Antibody variants against the MABP domain of chicken MVB12A

The target is the MABP domain of multivesicular body subunit 12A from Gallus gallus. The site consists mostly of proline-rich loops, with a few residues from strands, and the binder is an antibody Fv. All structures and changes in binding here come from computation, not from measurement.

Target sequence: AAPLSGVGWAAGPESAPAGWSVITISVEGSAANLGKGFGHKGGYLCVSTAAPGSAGPVVTDVQVLSDRNPQPAGYSRAPEFPEPRSGVSRKKRLYVRLQPRGAAETAVFDIKLSGKSRAVPQYMKIGEIGSFAIWCKKGA

Starting Fv: VH: QVQLQESGPGLVKPSQTLSLTCSFSGFSLSTLYIAVGWIRQPSGKGLEWLAHIDWQGEKDYNPSLKSRLTISKDTSKNQVSLKITSVTAADTAVYFCARENPYYSRTDSWGQGTLVTVSS VL: DIQMTQSTSSLSASVGDRVTITCRASQSIDGYLNWYQQKPGKAVKLLIYWASSLYSGVPSRFSGSGSGTDYTLTISSLQQEDFATYFCQQRYSLPYTFGQGTKLEIK

Co-folded model of the target and the binder:
Amino acid sequence: AAPLSGVGWAAGPESAPAGWSVITISVEGSAANLGKGFGHKGGYLCVSTAAPGSAGPVVTDVQVLSDRNPQPAGYSRAPEFPEPRSGVSRKKRLYVRLQPRGAAETAVFDIKLSGKSRAVPQYMKIGEIGSFAIWCKKGA
Amino acid sequence: QVQLQESGPGLVKPSQTLSLTCSFSGFSLSTLYIAVGWIRQPSGKGLEWLAHIDWQGEKDYNPSLKSRLTISKDTSKNQVSLKITSVTAADTAVYFCARENPYYSRTDSWGQGTLVTVSS
Amino acid sequence: DIQMTQSTSSLSASVGDRVTITCRASQSIDGYLNWYQQKPGKAVKLLIYWASSLYSGVPSRFSGSGSGTDYTLTISSLQQEDFATYFCQQRYSLPYTFGQGTKLEIK
Repeated sequence: AAPLSGVGWAAGPESAPAGWSVITISVEGSAANLGKGFGHKGGYLCVSTAAPGSAGPVVTDVQVLSDRNPQPAGYSRAPEFPEPRSGVSRKKRLYVRLQPRGAAETAVFDIKLSGKSRAVPQYMKIGEIGSFAIWCKKGA
Repeated sequence: QVQLQESGPGLVKPSQTLSLTCSFSGFSLSTLYIAVGWIRQPSGKGLEWLAHIDWQGEKDYNPSLKSRLTISKDTSKNQVSLKITSVTAADTAVYFCARENPYYSRTDSWGQGTLVTVSS
Repeated sequence: DIQMTQSTSSLSASVGDRVTITCRASQSIDGYLNWYQQKPGKAVKLLIYWASSLYSGVPSRFSGSGSGTDYTLTISSLQQEDFATYFCQQRYSLPYTFGQGTKLEIK
């Protein structure tokens, strides 16, 4: 499996750039629309995977924080698609930690969404956005 | 070829607002992950990071100076501007703009700098 | 703020020497450390980012190492054009602070 090279927001299933995959369905099969608080239909997480052997960065951690929390040290804000940014100025922020592929001891390989009461085996819960719990899978 | 050039007033009186413009070529601030930042260096002293604005218009400021700083961009003109209000002699420095890629933790192209002197 | 300390402000060396410049952070910065070269009247140049990644176009005689709080820049065989001031910078947390600089002078 390939580690993620990015985590971002997409306004709709067709909004992410080439090489990014939009997470449209929760583990229960429900539409995974996180953008409800923005007055429009879209608001999805999306991910990109690191090409094998690439020198580019890999995602080593993802945090979901309140908009009242400062940006964590060593993290970057998740990109939003399309540009310019719209509708992501709600109470939750998404941050990614990026490191060079050779320096990373662990990386994030997948993200899943579930209803708040549903556990996702072998994944770590990293937070909640809207009606969904957000889960990541880490490995070496 | 990436180039950045700073322009500013040269001389500013205390309590006034310092306005700086970074004009750049060879890249676009619409490119994924790219940011343009400002760094200053008082004479004979170290470098101080001031602010940046990224491709999505997100801004970060040096917290010690945040109340006095405003950064903005004009993507169509390839320009980024910085304003510093209520200047004092402590704001006398060479001001640099630079291209950043925060996702790669890089500041990889710098302008040559422009001297600003705050003097009555 | 994370303080970055370059304990040596000035360093004399000859062409061909191996030179090491150090930088210490007041807390761990997890490899988010860059090295720059500054010459009077010239644009500042990035040499190393992420502690040890050599920037494109930078000669291979430059290398970086370190982890946690302690970082080094090494020039394996000093050239005439390498006489300059060298700064480290952390990009781990705001504000992205610089060391005071180490001036490398001809012996």

Binder residues carry HC or LC for the heavy or light chain, and residues without a prefix belong to the target. Numbering runs sequentially along each chain, not by an antibody scheme. Each variant is built on and compared with the baseline, the best design so far.

Against the target, the HC P102R/Y103R variant is predicted to perform worse than the baseline. HC Tyr103 lies against Ser76, Pro79 and Leu98 and hydrogen bonds to the Arg77 backbone, whereas its replacement turns to Ser5 and Pro57. HC Pro102 only grazes Ser76, and arginine there brings a positive charge near Arg77. Repulsion and lost ring packing may both contribute.

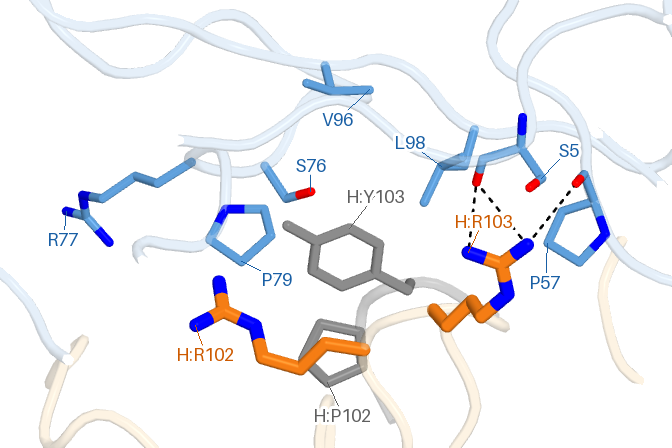
HC P102R/Y103R, with old side chains in gray, new ones in orange and target residues, including Ser5, Pro57 and Arg77, in blue. Each close-up shows one of several predicted models, with close polar atoms joined by dashes; some don't hold up in repeat predictions, and the text doesn't count them.

If we introduce HC Y103R alone, the prediction is looser binding. The arginine reaches Pro57, Leu98 and the Ser5 backbone but gives up Ser76, Pro79 and the bond to Arg77. A flexible, charged side chain seems a poor substitute for a ring on this largely nonpolar patch.

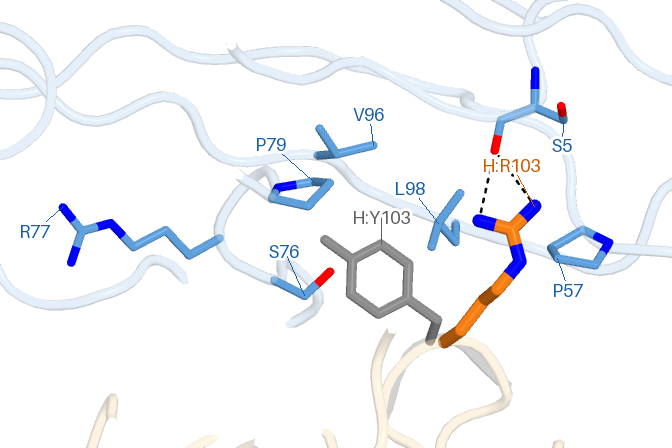
HC Y103R among Ser5, Pro57, Pro79 and Leu98.

Assessed next is HC Y103F; the modelled binder underperforms the baseline. Phenylalanine keeps the packing on Ser76, Pro79 and Leu98 but has no hydroxyl to offer the Arg77 backbone, and HC Glu58 loses its salt bridge with Arg77 as HC Asp54 gains one. The tyrosine's polar tip appears to matter.

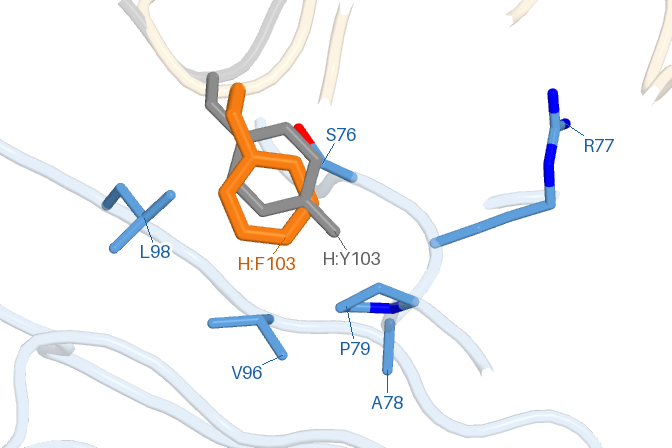
HC Y103F beside Ser76, Arg77, Pro79 and Leu98.

For LC D30Y, the direction of predicted binding is downward. LC Asp30, in CDR-L1, forms a salt bridge with Arg97, while tyrosine only brushes Gln99. Trading a charge pair for so little contact probably explains the drop.

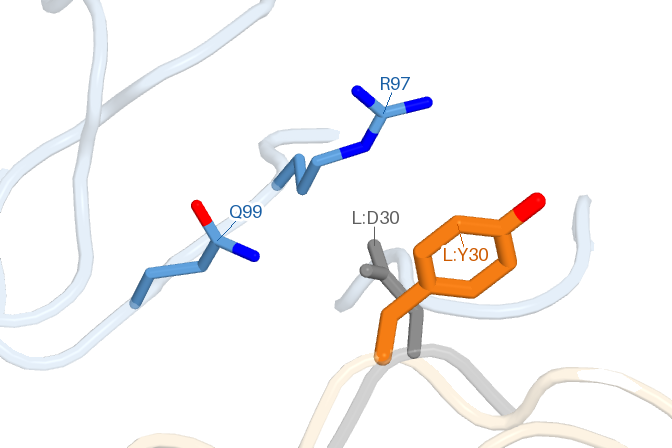
LC D30Y near Arg97 and Gln99.

The HC Q56Y variant is predicted to perform far worse than the baseline. In CDR-H2, HC Gln56 fits against Pro79, Glu80 and Glu83 and hydrogen bonds to the Glu80 backbone. The variant cannot be placed reliably on the target, so its contacts are unknown, but a rigid ring may not fit where the slim amide does.

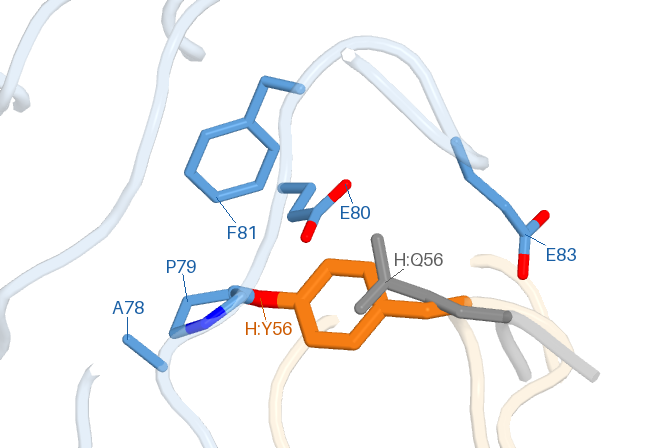
HC Q56Y with Pro79, Glu80, Phe81 and Glu83.

With LC S93L, we can expect steady binding. Serine and leucine both rest on Ala73 from CDR-L3, and the larger side chain finds no further partner. The starting design remains the baseline.

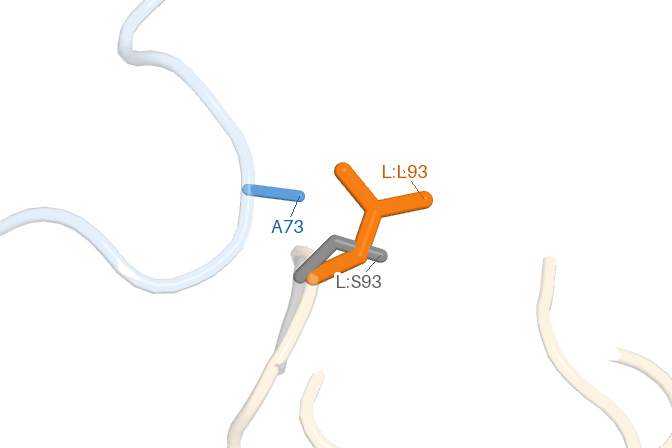
LC S93L next to Ala73.

On assessment, LC Y32F/L94I is predicted to outperform the baseline, and both mutations are carried forward. LC Phe32 keeps its ring on Gly74 but drops the tyrosine's hydrogen bonds to the Gly74 and Leu98 backbones. Neither residue at LC 94 makes lasting contact with the target. The contacts do not explain the gain, and this pair alone cannot assign it to either mutation.

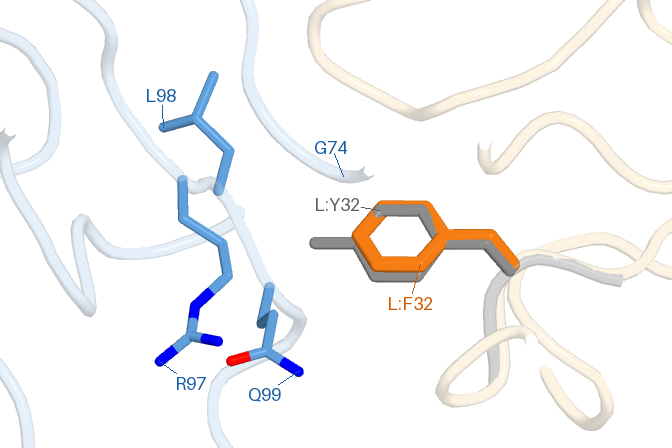
LC Y32F beside Gly74, Arg97, Leu98 and Gln99.

For HC Q56W, predicted binding moves sharply downward. The glutamine touches Pro79 and Glu83 and bonds to the Glu80 backbone, while tryptophan yields no trustworthy arrangement of the complex. Two aromatic replacements now fare alike, suggesting that this spot has little room for bulk, needs the amide, or both.

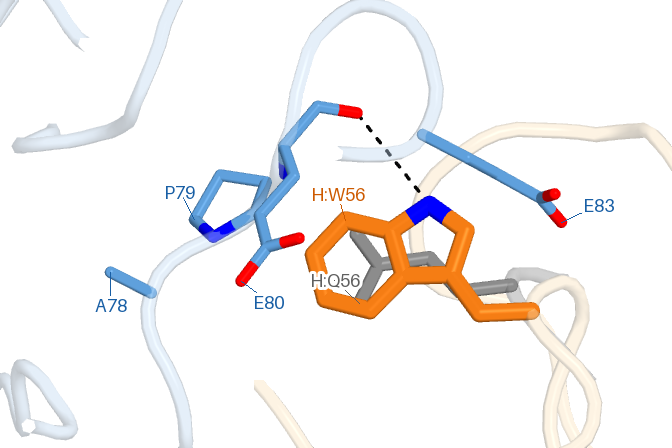
HC Q56W with Ala78, Pro79, Glu80 and Glu83.

Against the target, HC P102Q/Y103Q is computed to perform on par with the baseline and is not kept. HC Gln102, like the proline, makes only glancing contact. HC Tyr103 leans on Leu98 in this comparison, and its replacement leans on Pro57. An aromatic ring is thus dispensable in this pairing, perhaps because glutamine is, like tyrosine, polar and uncharged.

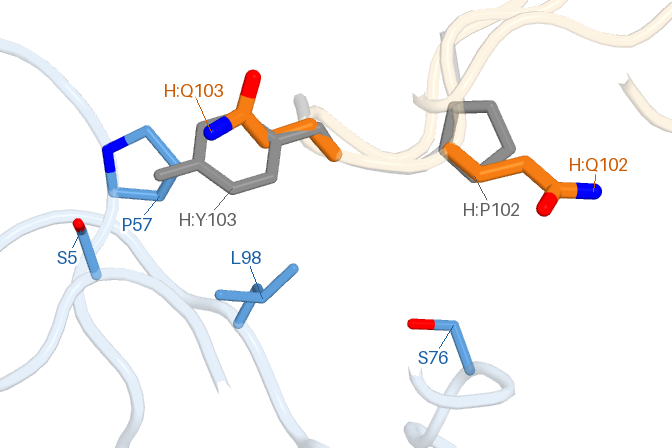
HC P102Q/Y103Q among Ser5, Pro57, Ser76 and Leu98.

If we restore the tyrosine with LC F32Y, predicted binding holds steady. The hydrogen bonds to the Gly74 and Leu98 backbones return and the ring stays on Gly74. Those bonds may only repay the cost of taking the hydroxyl out of water. The baseline keeps LC Phe32.

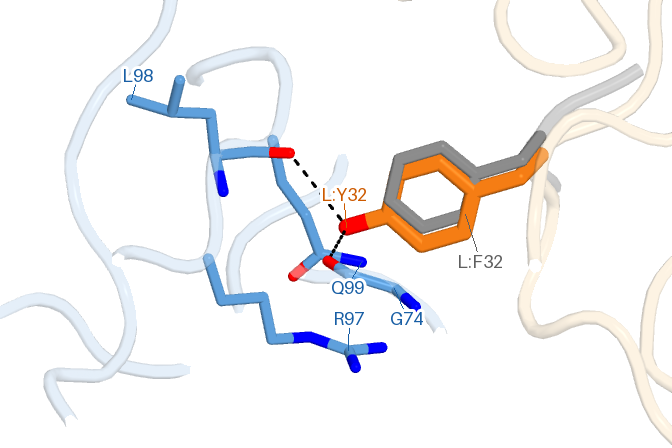
LC F32Y beside Gly74, Arg97, Leu98 and Gln99.

Assessed next is the other reversion, LC I94L; the modelled binder slightly outperforms the baseline and replaces it. Neither isomer holds a contact with the target, and the loss of HC Trp55 packing on Glu83 does not explain an improvement. LC Y32F is now the only difference from the start, which points to it as the source of the earlier gain, though its neutral reversion leaves doubt.

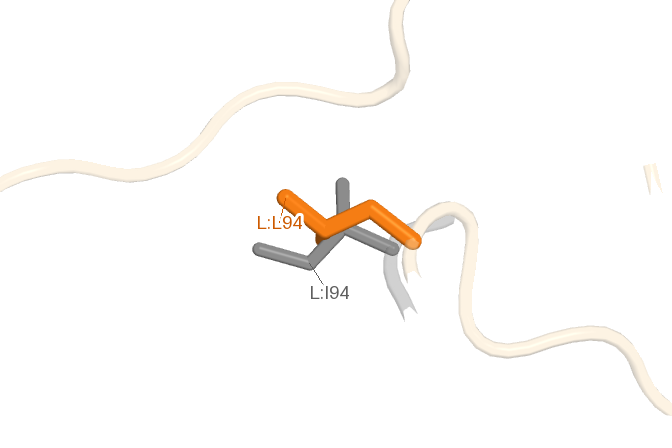
LC I94L, with no target residue close enough to draw.

For HC Y33I with LC W50Q, the predicted direction is steeply downward. LC Trp50 spreads its ring over Pro57, Gln99 and Pro100, while HC Tyr33 lightly meets Ser5, Gly6, Trp20 and Pro79. The variant has no dependable placement. Aromatic faces pack well against prolines, so losing the tryptophan is a plausible cause, but the two mutations are not separated.

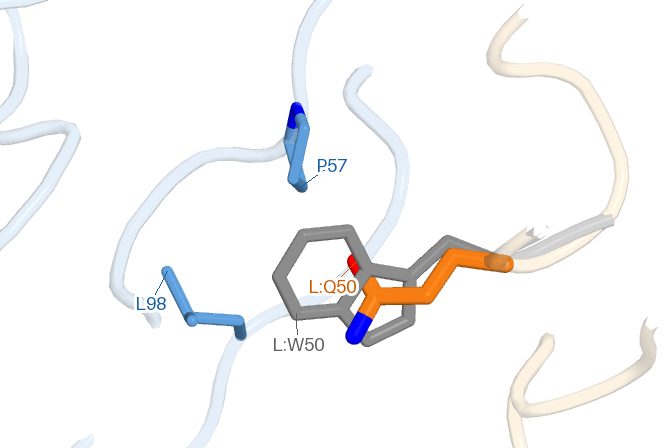
LC W50Q near Pro57 and Leu98, with the old binder laid onto the new pose.

The HC N101D variant is predicted to perform better than the baseline and is carried forward. Neither asparagine nor aspartate here steadily touches the target, but nearby HC Tyr103 leaves Ser76 and the Arg77 backbone for Pro57 and a hydrogen bond to the Ser5 backbone. HC Leu32 also gains Pro79, while LC Ser93 loses Ala73. The effect looks indirect, possibly through a change in how CDR-H3 sits.

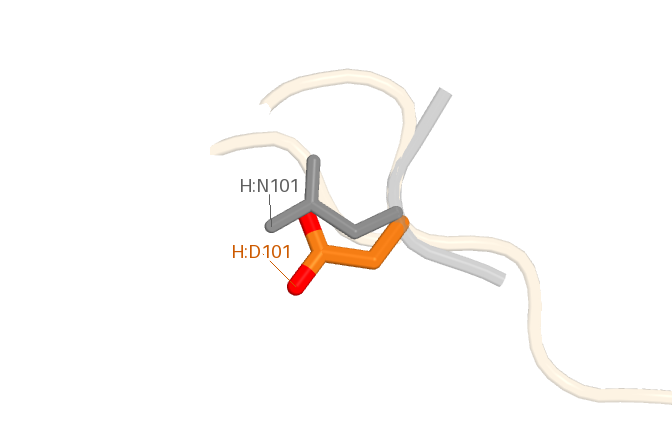
HC N101D, with no target residue near enough to show.

If we introduce HC L32P/Y103F, we can expect looser binding. Proline at HC 32 keeps the leucine's contact with Phe81 but loses Pro79. HC Phe103 stays on Pro57 and Leu98 but loses both the packing and the hydrogen bond at Ser5. This agrees with the earlier cost of removing the hydroxyl, although either mutation could contribute.

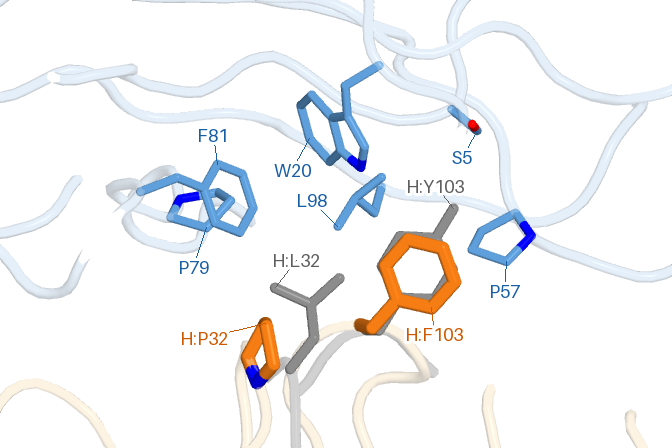
HC L32P/Y103F with Ser5, Pro57, Pro79, Phe81 and Leu98.

Assessed alone, HC L32P is predicted to underperform the baseline slightly. Again the proline reaches Phe81 but not Pro79, and HC Gln56 loses its bond to the Glu80 backbone as CDR-H2 gains bonds to Glu83. Leucine's longer reach seems modestly useful, and the plainer drop of the double variant suggests that HC Y103F adds its own cost.

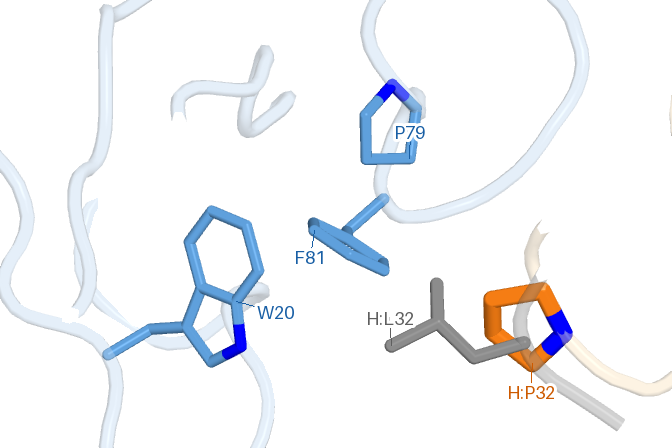
HC L32P near Trp20, Pro79 and Phe81.

For LC S53T, predicted binding moves in neither direction. This CDR-L2 position has no persistent target contact as serine or threonine, and the contacts that shift elsewhere appear to balance out. The baseline keeps serine.

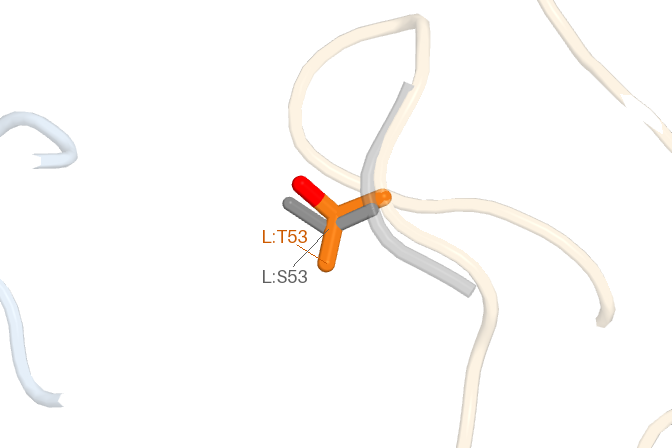
LC S53T, with no target residue within drawing range.

Against the target, the HC Y33M variant is predicted to perform worse than the baseline. HC Tyr33 rests on Pro79, and methionine keeps that contact and adds Trp20. However, HC Gln56 loses its bond to the Glu80 backbone and LC Phe32 loses Gln99, even as other contacts form. The rigid ring may seat the surrounding interface better than a flexible chain does.

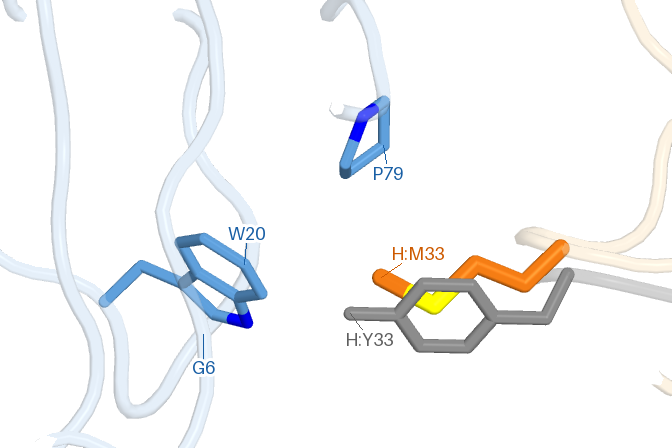
HC Y33M with Gly6, Trp20 and Pro79.

The best design overall carries HC N101D and LC Y32F. It is predicted to bind far better than the start, and its interface is modelled with confidence.

Final Fv: VH: QVQLQESGPGLVKPSQTLSLTCSFSGFSLSTLYIAVGWIRQPSGKGLEWLAHIDWQGEKDYNPSLKSRLTISKDTSKNQVSLKITSVTAADTAVYFCAREDPYYSRTDSWGQGTLVTVSS VL: DIQMTQSTSSLSASVGDRVTITCRASQSIDGFLNWYQQKPGKAVKLLIYWASSLYSGVPSRFSGSGSGTDYTLTISSLQQEDFATYFCQQRYSLPYTFGQGTKLEIK

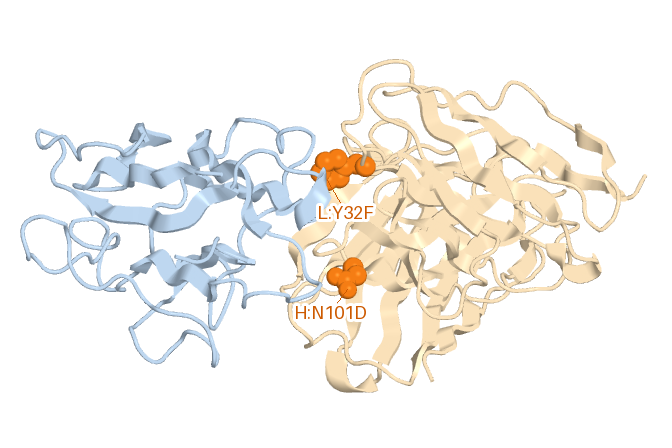
The whole final complex, with the target in pale blue, the binder in pale orange and the HC N101D and LC Y32F side chains as orange spheres.

On this target, the predictions favor aromatic and nonpolar side chains over the loop prolines and their neighbors. HC Leu32, HC Tyr33 and HC Trp55 cover Pro79, with the leucine and tryptophan also reaching Phe81. HC Tyr104 and LC Trp50 meet Pro57, and the latter extends to Gln99 and Pro100. LC Phe32 and LC Tyr92 lie on Gly74, and LC 32 needs no hydroxyl.

They also favor neutral side chains that hydrogen bond to the target's backbone, with HC Gln56 at Glu80 and HC Tyr103 at Ser5, and acids facing its arginines, as with HC Glu58 at Arg85 and, in the starting complex, LC Asp30 at Arg97. Aspartate is preferred at HC 101 despite having no steady contact. The predictions weigh most heavily against large aromatics at HC 56 and against replacing HC Tyr33 and LC Trp50 together. They also disfavor arginine or phenylalanine at HC 103, tyrosine at LC 30, methionine at HC 33 and, mildly, proline at HC 32.